Biochemist: This site on a bacterial nitroreductase mixes greasy helical side chains with polar loops and exposed charges. How does an antibody Fv cover the grease without stranding the polar groups?

The target: MVFDALFRVFVRLQVAIFRATNGRALSSIRGMPILLLTTVGRKTGQRRTTALMYMRDGDDYVITASNSGGDRHPAWFHNLQASPLVEIEVPGKRLQASASVATPAERERLWPELVRQAPFFDGYRRSTSRSIPMVLLRPR

The starting antibody: VH: QVQLKESGPDLVQPSQTLSLTCTVSGFSVTDYYVHWVRQPPGKGLEWVGTLLYLGATDYNSALKSRLSISRDTSKNQVFLKLSSLETEDTAMYYCTRVKNFGDLLELLDYWGQGTSVTVSS VL: DIQMTQTTSSLSASLGDRVTFSCRASQDIEILLNWYQQKPDGTVKLLIFYAVILYSGVPSRFSGSGSGTDYSLTIANLEQEDFATYFCQQSYDDPPTFGSGTKLEIK

A model of the two together, with the target as the first chain:
């Protein structure tokens, strides 16, 4: 429950550099491309920005609510369920996107591709009984 | 207060099985990954294996055939068993907590004090 | 696996000195580099993560730098408690891998 000050420092640094360089710096981590996701806080109405690994599926950006294998969905997942219009930032552009949770069929297709690119996601899957959601972000 | 403490025998013979216990407090083994890491005399650290939140494990491929990592969640303990010991298994053995910042960063934020194991006849 | 190399096994320095430790990765690790202090009694503490961010409670005389394959840890104004072994660890890919350490000894 205690907010982790070190994680805030990391996120602030990452976001600031990403934005100042239009995504030319810090556009990937652990070999995966990074986007910035801005959601509206479900209770507060305030905008929250976080950095997430993504992959592409056609025109969609695919993000994963893995929470490092924890048993709870990350806050951004709850936020985008309540307010599905979100902002994403990728190198060179800012986009509005409509979020939808992947269907079981979509997840069955997309999850193996995620693990192929980033094998450590299999560790997250094995760490929880929760079905880890994947979210499709469709640019408007 | 986060603490980890390794315990087990300090002297074992070749071909025997090493059994080590990591006792943790200040966090649950169901909330953090725990690595076992070892340091042979005069050498660098080597990852041995990892206990995941629900008890799944990942093992160093060089040790996998002889290695078992398990837990007792009610006692907040992680166990290491390494069979068919060789003198090259002589090392300081550590358990360490893995802290994840989202899916982006992993860091080993708390370490046990280490336990020295000598494999000698 | 990604090899982490610390070519210098020991350094000697006096109280108040500035020292720099080097660490090299066998491939680009995208700043995913952590530094640890190992005291003579075997105690290990995290100092720096993400190459440059000080862990909670670490004095500001410690700093990290580097990118790509080459990374450094610097200690300014050495104090008695700083005489220990320092090693790096990459967190870019599994498994985690470590440098062999550089021991800092009092002159």
């Amino acid at each position: 429950m205690v907010f982790d000050a070190l994680f805030r420092v990391f996120v602030r640094l990452q976001v600031a550099i990403f934005r100042a360089t239009n995504g030319r710096a810090l556009s990937s981590i652990r070999g995966m491309p990074i986007l910035l996701l801005t959601t509206v806080g479900r209770k507060t109405g305030q905008r929250r920005t976080t950095a997430l690994m993504y992959m592409r599926d056609g025109d969609d950006y695919v993000i994963t609510a893995s929470n490092s294998g924890g048993d709870r969905h990350p806050a951004w997942f709850h936020n985008l369920q309540a307010s599905p219009l979100v902002e994403i930032e990728v190198p060179g552009k800012r986009l509005q996107a409509s979020a939808s949770v992947a269907t079981p069929a979509e997840r069955e297709r997309l999850w193996p591709e995620l693990v192929r690119q980033a094998p450590f996601f299999d560790g997250y899957r094995r760490s929880t009984s929760r079905s880890i959601p994947m979210v499709l972000l469709r640019p408007r | 207060q986060v603490q980890l403490k390794e315990s087990g025998p300090d002297l074992v013979q070749p071909s025997q099985t090493l059994s080590l216990t990591c006792t943790v407090s200040g966090f649950s083994v169901t909330d953090y990954y725990v690595h076992w890491v070892r340091q042979p005399p005069g050498k660098g650290l080597e990852w041995v294996g990892t206990l995941l939140y629900l008890g799944a494990t990942d093992y160093n491929s060089a040790l996998k055939s002889r290695l078992s990592i398990s837990r007792d969640t009610s006692k907040n303990q992680v166990f290491l068993k390494l069979s068919s010991l060789e003198t090259e298994d002589t090392a300081m053995y550590y358990c360490t907590r893995v802290k994840n910042f989202g899916d982006l960063l992993e860091l080993l934020d708390y370490w046990g004090q280490g336990t020295s194991v000598t494999v000698s006849s | 696996d990604i090899q982490m190399t610390q070519t210098t096994s020991s350094l000697s320095a006096s109280l108040g000195d500035r020292v720099t430790f080097s660490c090299r990765a066998s491939q680009d690790i995208e700043i995913l580099l952590n530094w640890y202090q190992q005291k003579p009694d075997g105690t290990v503490k995290l100092l720096i993560f993400y190459a440059v961010i000080l862990y909670s409670g670490v004095p500001s005389r410690f700093s990290g730098s580097g990118s790509g394959t080459d990374y450094s840890l610097t200690i300014a104004n050495l104090e008695q408690e700083d005489f220990a072994t320092y090693f790096c660890q990459q967190s870019y890919d599994d498994p985690p891998t470590f440098g062999s350490g550089t021991k800092l000894e009092i002159k």

Structural biologist: Every structure and binding effect here is computed, not observed. Numbering is sequential along each chain, and residues without a chain label are the target's. Each candidate is compared with the reference, the best design so far.

Biochemist: Heavy-chain Leu104 in CDR-H3 nestles against Phe10, Ile29, Ala51 and Met53. Does Leu104Pro bind more or less avidly?

Structural biologist: Far less avidly, by prediction, with no reliable pose. Proline probably fills this hydrophobic pocket poorly and constrains the loop.

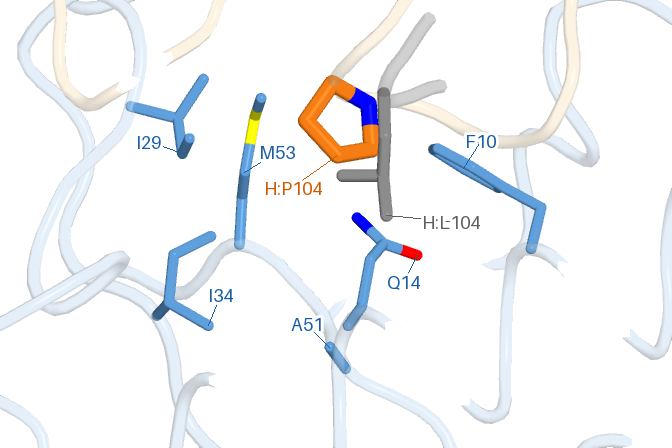
Heavy-chain Leu104Pro near Phe10, Ile29, Ala51 and Met53, with the old side chain gray, the new orange and target residues blue. Here and below, any dashes link polar atoms that lie close in one sampled model; some don't hold up in repeat predictions, and the text doesn't count them.

Biochemist: How does heavy-chain Leu104Gln with light-chain Leu32Pro/Tyr50Arg change binding? Besides that pocket leucine, it replaces light-chain Leu32, on Ile29 and Arg30, and light-chain Tyr50, on Phe10.

Structural biologist: It severely erodes predicted binding, leaving the pose uncertain. Hydrophobic packing is plausibly lost, but no single mutation can be blamed.

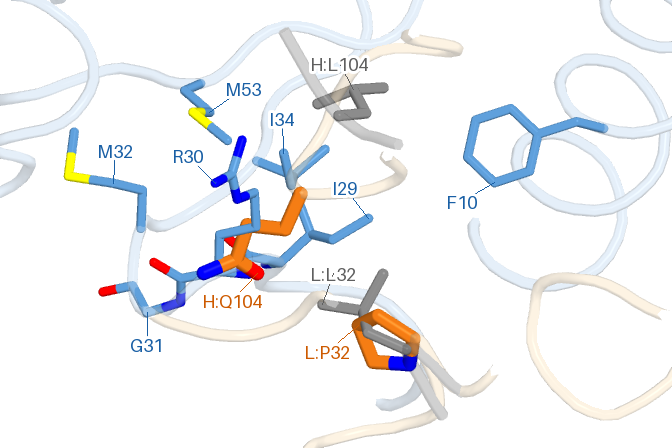
Heavy-chain Leu104Gln and light-chain Leu32Pro, overlaid on the earlier pose near Phe10, Ile29 and Arg30.

Biochemist: The heavy-chain Gly102 backbone hydrogen-bonds to Ser68. What is the net effect of heavy-chain Gly102Pro with light-chain Tyr50Asp, which replaces the ring on Phe10?

Structural biologist: A large predicted loss, without a dependable pose. Proline lacks a backbone NH and aspartate suits Phe10 poorly; either might matter.

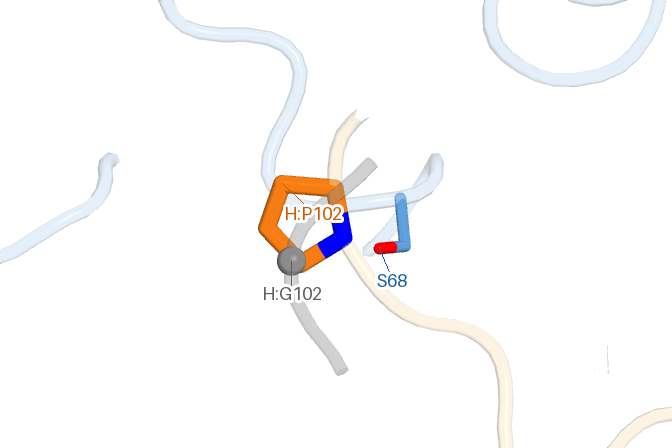
Heavy-chain Gly102Pro, overlaid on the earlier pose beside Ser68.

Biochemist: Light-chain Tyr92 in CDR-L3 rests on Arg30 and Gly31. How does Tyr92Asp affect the bound state?

Structural biologist: The modelled complex is stabilised, and this becomes the reference. The aspartate only grazes those residues. The heavy-chain Asp103 backbone gains a hydrogen bond to Arg30, while light-chain Asp94 loses its salt bridge there. These contacts don't clearly explain the gain.

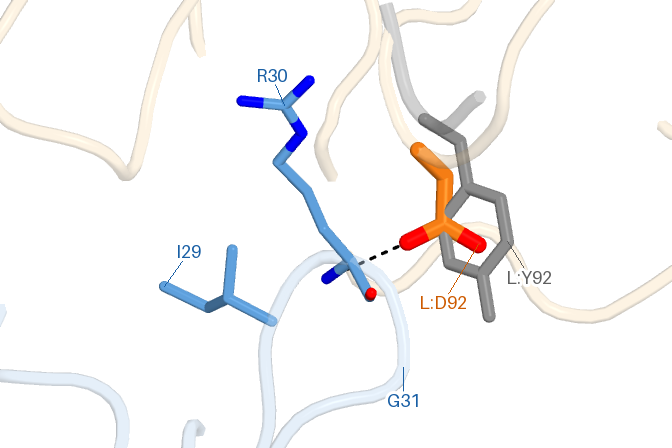
Light-chain Tyr92Asp beside Arg30 and Gly31.

Biochemist: Heavy-chain Leu52 touches Gly123 and Arg126, light-chain Glu30 hydrogen-bonds to Ser28, and light-chain Tyr50 covers Phe10, Leu13 and Leu26. Is heavy-chain Leu52Tyr with light-chain Glu30Gln/Tyr50Ser more or less avid?

Structural biologist: More avid in the prediction, so all three carry forward. The new tyrosine meets Gly123, the serine keeps Phe10, and the glutamine packs on Leu26 and hydrogen-bonds to the Leu26 and Ser28 backbone. A neutral amide may suit that loop, though credit cannot be assigned.

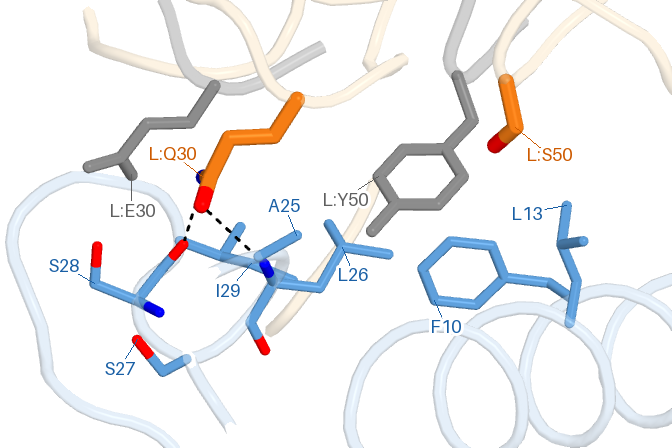
Light-chain Glu30Gln/Tyr50Ser near Phe10, Leu13, Leu26 and Ser28.

Biochemist: Heavy-chain Arg97 brushes Phe3, while heavy-chain Phe101 lies on Phe3, Leu6 and Phe7. What does Arg97Leu/Phe101Arg do?

Structural biologist: It sharply erodes computed binding. The leucine finds no lasting contact. The new arginine keeps Phe7 and forms a salt bridge with Asp4, which may be poor compensation for the lost hydrophobic packing.

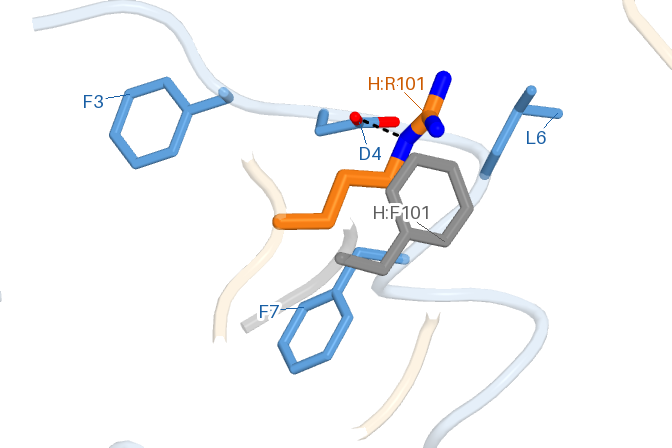
Heavy-chain Phe101Arg among Phe3, Asp4, Leu6 and Phe7.

Biochemist: Light-chain Ser50 in CDR-L2 touches Phe10. What is the net effect of reverting it, Ser50Tyr?

Structural biologist: Essentially none is predicted, so serine stays. The ring reaches Phe10, Leu13, Gln14 and Ile17, but heavy-chain Leu104 loses Phe10, perhaps offsetting that. The earlier gain therefore probably owes more to the other two mutations.

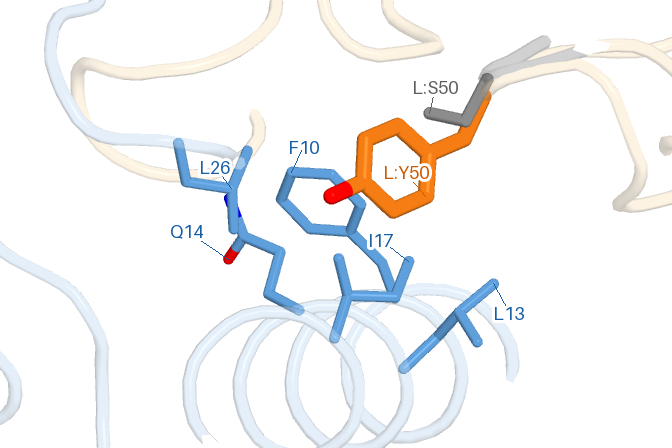
Light-chain Ser50Tyr against Phe10, Leu13, Gln14 and Ile17.

Biochemist: Light-chain Phe49, in the framework, contacts Leu6, and light-chain Ser91 skims Arg30. How does Phe49Ala/Ser91Arg affect the bound state?

Structural biologist: Its computed stability is about unaltered, and the reference stands. The alanine touches Phe10, and the arginine sits near the like-charged Arg30. Heavy-chain Phe101 and Leu107 gain contact with Phe10, possibly compensating.

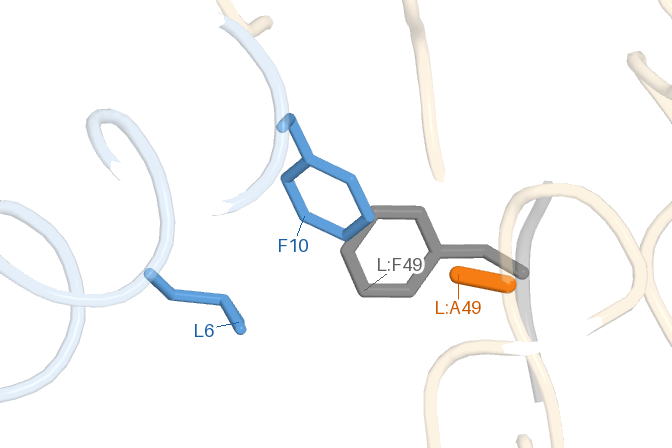
Light-chain Phe49Ala near Leu6 and Phe10.

Biochemist: Is heavy-chain Ala56Asp/Phe101Tyr with light-chain Phe49Tyr more or less avid? The originals touch, respectively, Arg126, the Phe3, Leu6 and Phe7 patch, and Leu6.

Structural biologist: Much less avid, as modelled, and no trustworthy pose emerges. Burying hydroxyls against a greasy helix could be costly, but the aspartate could also be responsible.

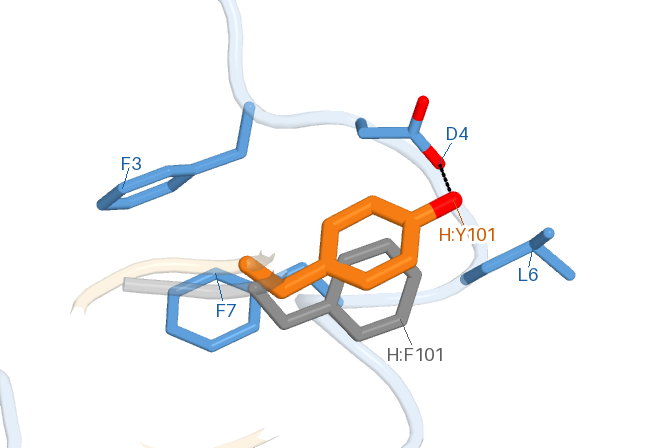
Heavy-chain Phe101Tyr near Phe3, Leu6 and Phe7.

Biochemist: Light-chain Leu32 in CDR-L1 now contacts Phe10, Leu26 and Ile29, and light-chain Asp92 shares a backbone hydrogen bond with Arg30. How does Leu32Tyr/Asp92Tyr change binding?

Structural biologist: It boosts predicted binding, giving a new reference. Light-chain Tyr32 keeps Leu26 and Ile29 and hydrogen-bonds to Gln14. Light-chain Tyr92 keeps the backbone bond and adds a hydrogen bond to Ser28, absent at the start. Surroundings may explain why tyrosine fares differently now, or the other mutation may carry the gain.

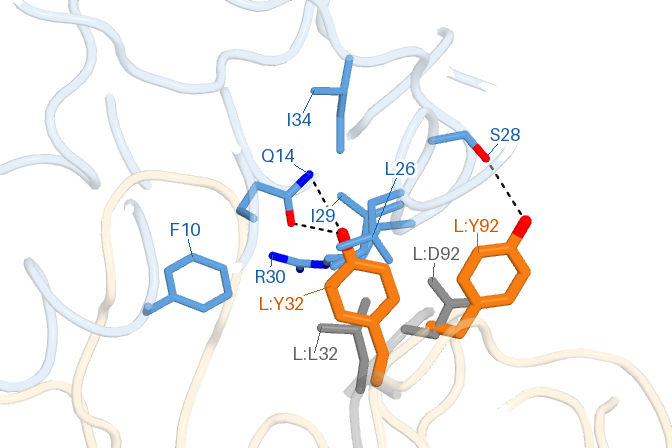
Light-chain Leu32Tyr/Asp92Tyr near Gln14, Leu26, Ser28, Ile29 and Arg30.

Biochemist: In CDR-H2, heavy-chain Tyr53 covers Gly69 and Ser127, and heavy-chain Leu54 covers Ser127 and Thr128. What is the net effect of Tyr53Ala/Leu54Thr?

Structural biologist: A large computed loss. The threonine keeps its neighbours and hydrogen-bonds to the Arg126 backbone, but the alanine scarcely reaches Ser127. Smaller side chains probably leave these loops poorly covered.

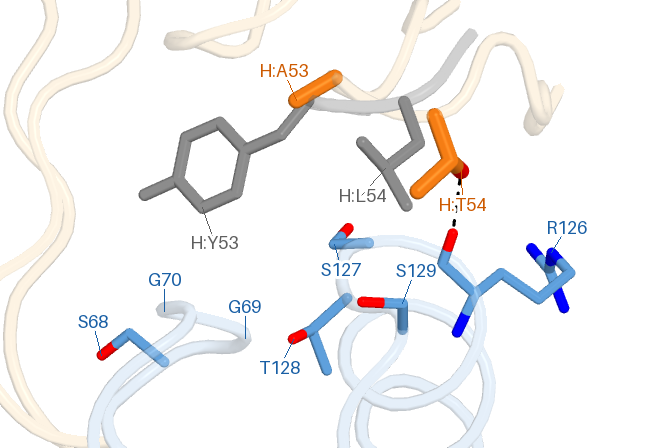
Heavy-chain Tyr53Ala/Leu54Thr near Gly69, Arg126, Ser127 and Thr128.

Biochemist: Heavy-chain Tyr33 in CDR-H1 packs on Tyr124 and Ser127, hydrogen-bonding to Ser127 and the Ser68 backbone. Light-chain Ile53 touches Val9, Phe10 and Leu13. How does heavy-chain Tyr33Asp with light-chain Ile53Val/Tyr92Phe, which also removes the hydroxyl bonded to Ser28, affect the complex?

Structural biologist: It is strongly destabilised in the model. The aspartate holds only Tyr124, the valine only Val9, and the phenylalanine meets Ile29 and keeps the Arg30 backbone bond but loses Ser28. Heavy-chain Asp58 also loses its Arg126 salt bridge. The damage may be cumulative.

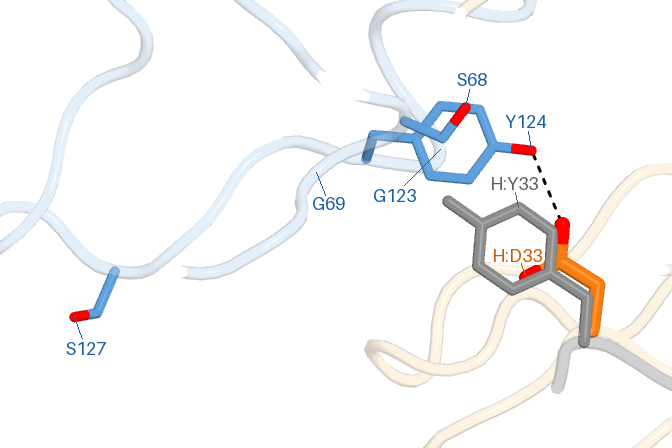
Heavy-chain Tyr33Asp near Ser68, Tyr124 and Ser127.

Biochemist: Light-chain Ile31 touches Leu13 and Leu26, and light-chain Asp94 again pairs with Arg30. Is Ile31Leu/Asp94Leu more or less avid?

Structural biologist: About equally avid, by prediction, so neither is kept. The first leucine retains Leu26, and the second trades the salt bridge for packing on Phe120, suggesting that this ion pair is replaceable.

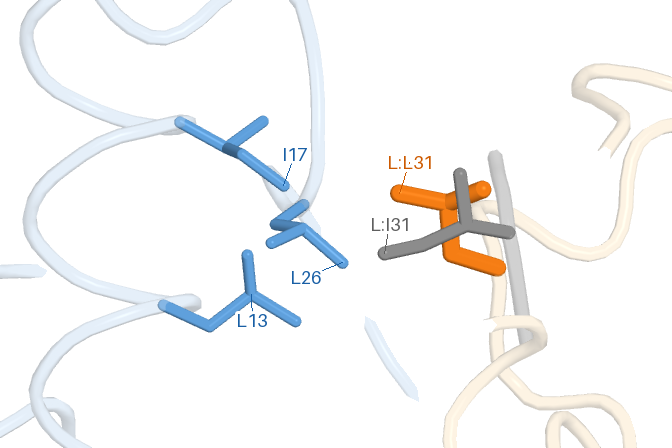
Light-chain Ile31Leu near Leu13, Ile17 and Leu26.

Biochemist: What does heavy-chain Tyr33Asn with light-chain Ile53Arg do? It replaces the ring between Ser68 and Ser127 and the isoleucine on Val9, Phe10 and Leu13.

Structural biologist: It greatly erodes expected binding, and the pose is unresolved. Asparagine may be too short to span those loops, and arginine too polar for that helix.

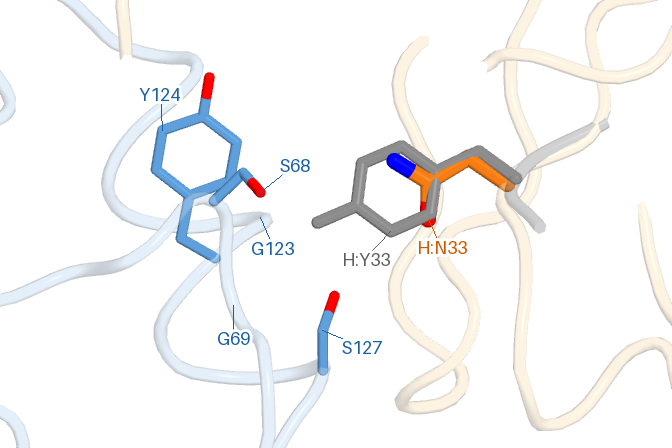
Heavy-chain Tyr33Asn, overlaid on the earlier pose near Ser68, Tyr124 and Ser127.

Biochemist: Heavy-chain Tyr53 sits on Gly69 and Ser127, heavy-chain Phe101 on Asp4, Leu6, Phe7 and Phe10, and light-chain Tyr32 on Gln14, Leu26 and Ile29. What is the net effect of heavy-chain Tyr53Phe/Phe101Leu with light-chain Tyr32Ile?

Structural biologist: No appreciable effect is predicted, and the reference stays. The phenylalanine keeps the tyrosine's contacts, the leucine holds Leu6 and Phe7, and the isoleucine trades the Gln14 hydrogen bond for packing on Phe10. Hydrophobic bulk may matter more here than hydroxyls.

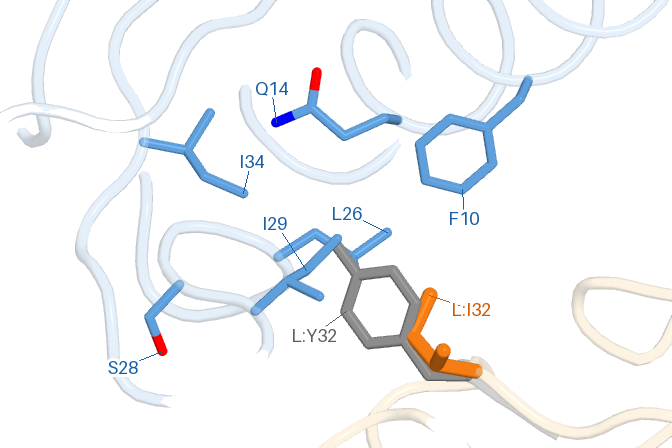
Light-chain Tyr32Ile near Phe10, Gln14, Leu26 and Ile29.

Biochemist: Which design is best overall?

Structural biologist: The one carrying heavy-chain Leu52Tyr and light-chain Glu30Gln/Leu32Tyr/Tyr50Ser, with light-chain Tyr92 restored. It is predicted to bind far better than the start, with a confidently modelled interface.

Its sequence: VH: QVQLKESGPDLVQPSQTLSLTCTVSGFSVTDYYVHWVRQPPGKGLEWVGTLYYLGATDYNSALKSRLSISRDTSKNQVFLKLSSLETEDTAMYYCTRVKNFGDLLELLDYWGQGTSVTVSS VL: DIQMTQTTSSLSASLGDRVTFSCRASQDIQIYLNWYQQKPDGTVKLLIFSAVILYSGVPSRFSGSGSGTDYSLTIANLEQEDFATYFCQQSYDDPPTFGSGTKLEIK

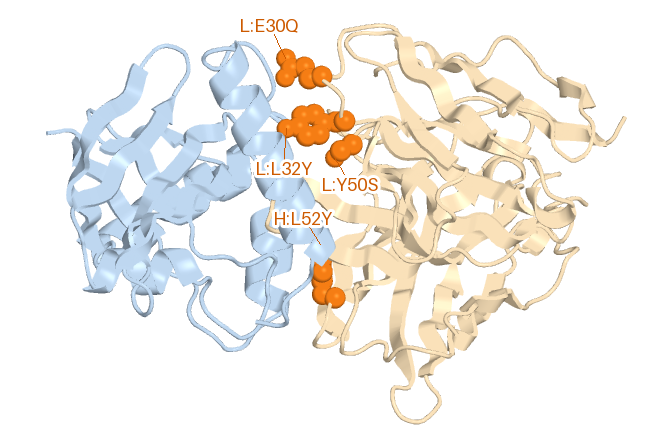
The whole final complex, target pale blue and antibody pale orange, with side chains that differ from the start as orange spheres.

Biochemist: So what does this target want?

Structural biologist: The predictions favor hydrophobic cover: leucine at heavy-chain 104 in the pocket around Phe10 and Met53, phenylalanine or leucine at heavy-chain 101, and isoleucine at light-chain 53. Over the loops around Ser68 and Ser127, they favor tyrosine at heavy-chain 33, an aromatic at heavy-chain 53 and leucine at heavy-chain 54. Along the Leu26 to Arg30 loop, the best design uses light-chain Gln30, Tyr32 and Tyr92.

Heavy-chain Asp103 hydrogen-bonds to Ser66 and Ser68, and heavy-chain Lys99 and Asp58 pair with Asp4 and Arg126, though none is varied here. Light-chain 50 accepts serine or tyrosine.

The predictions disfavor proline at the tip of CDR-H3, charges against the greasy helix, and shrinking the heavy-chain aromatics over the loops. Most of this rests on combined mutations, so individual preferences remain inferences.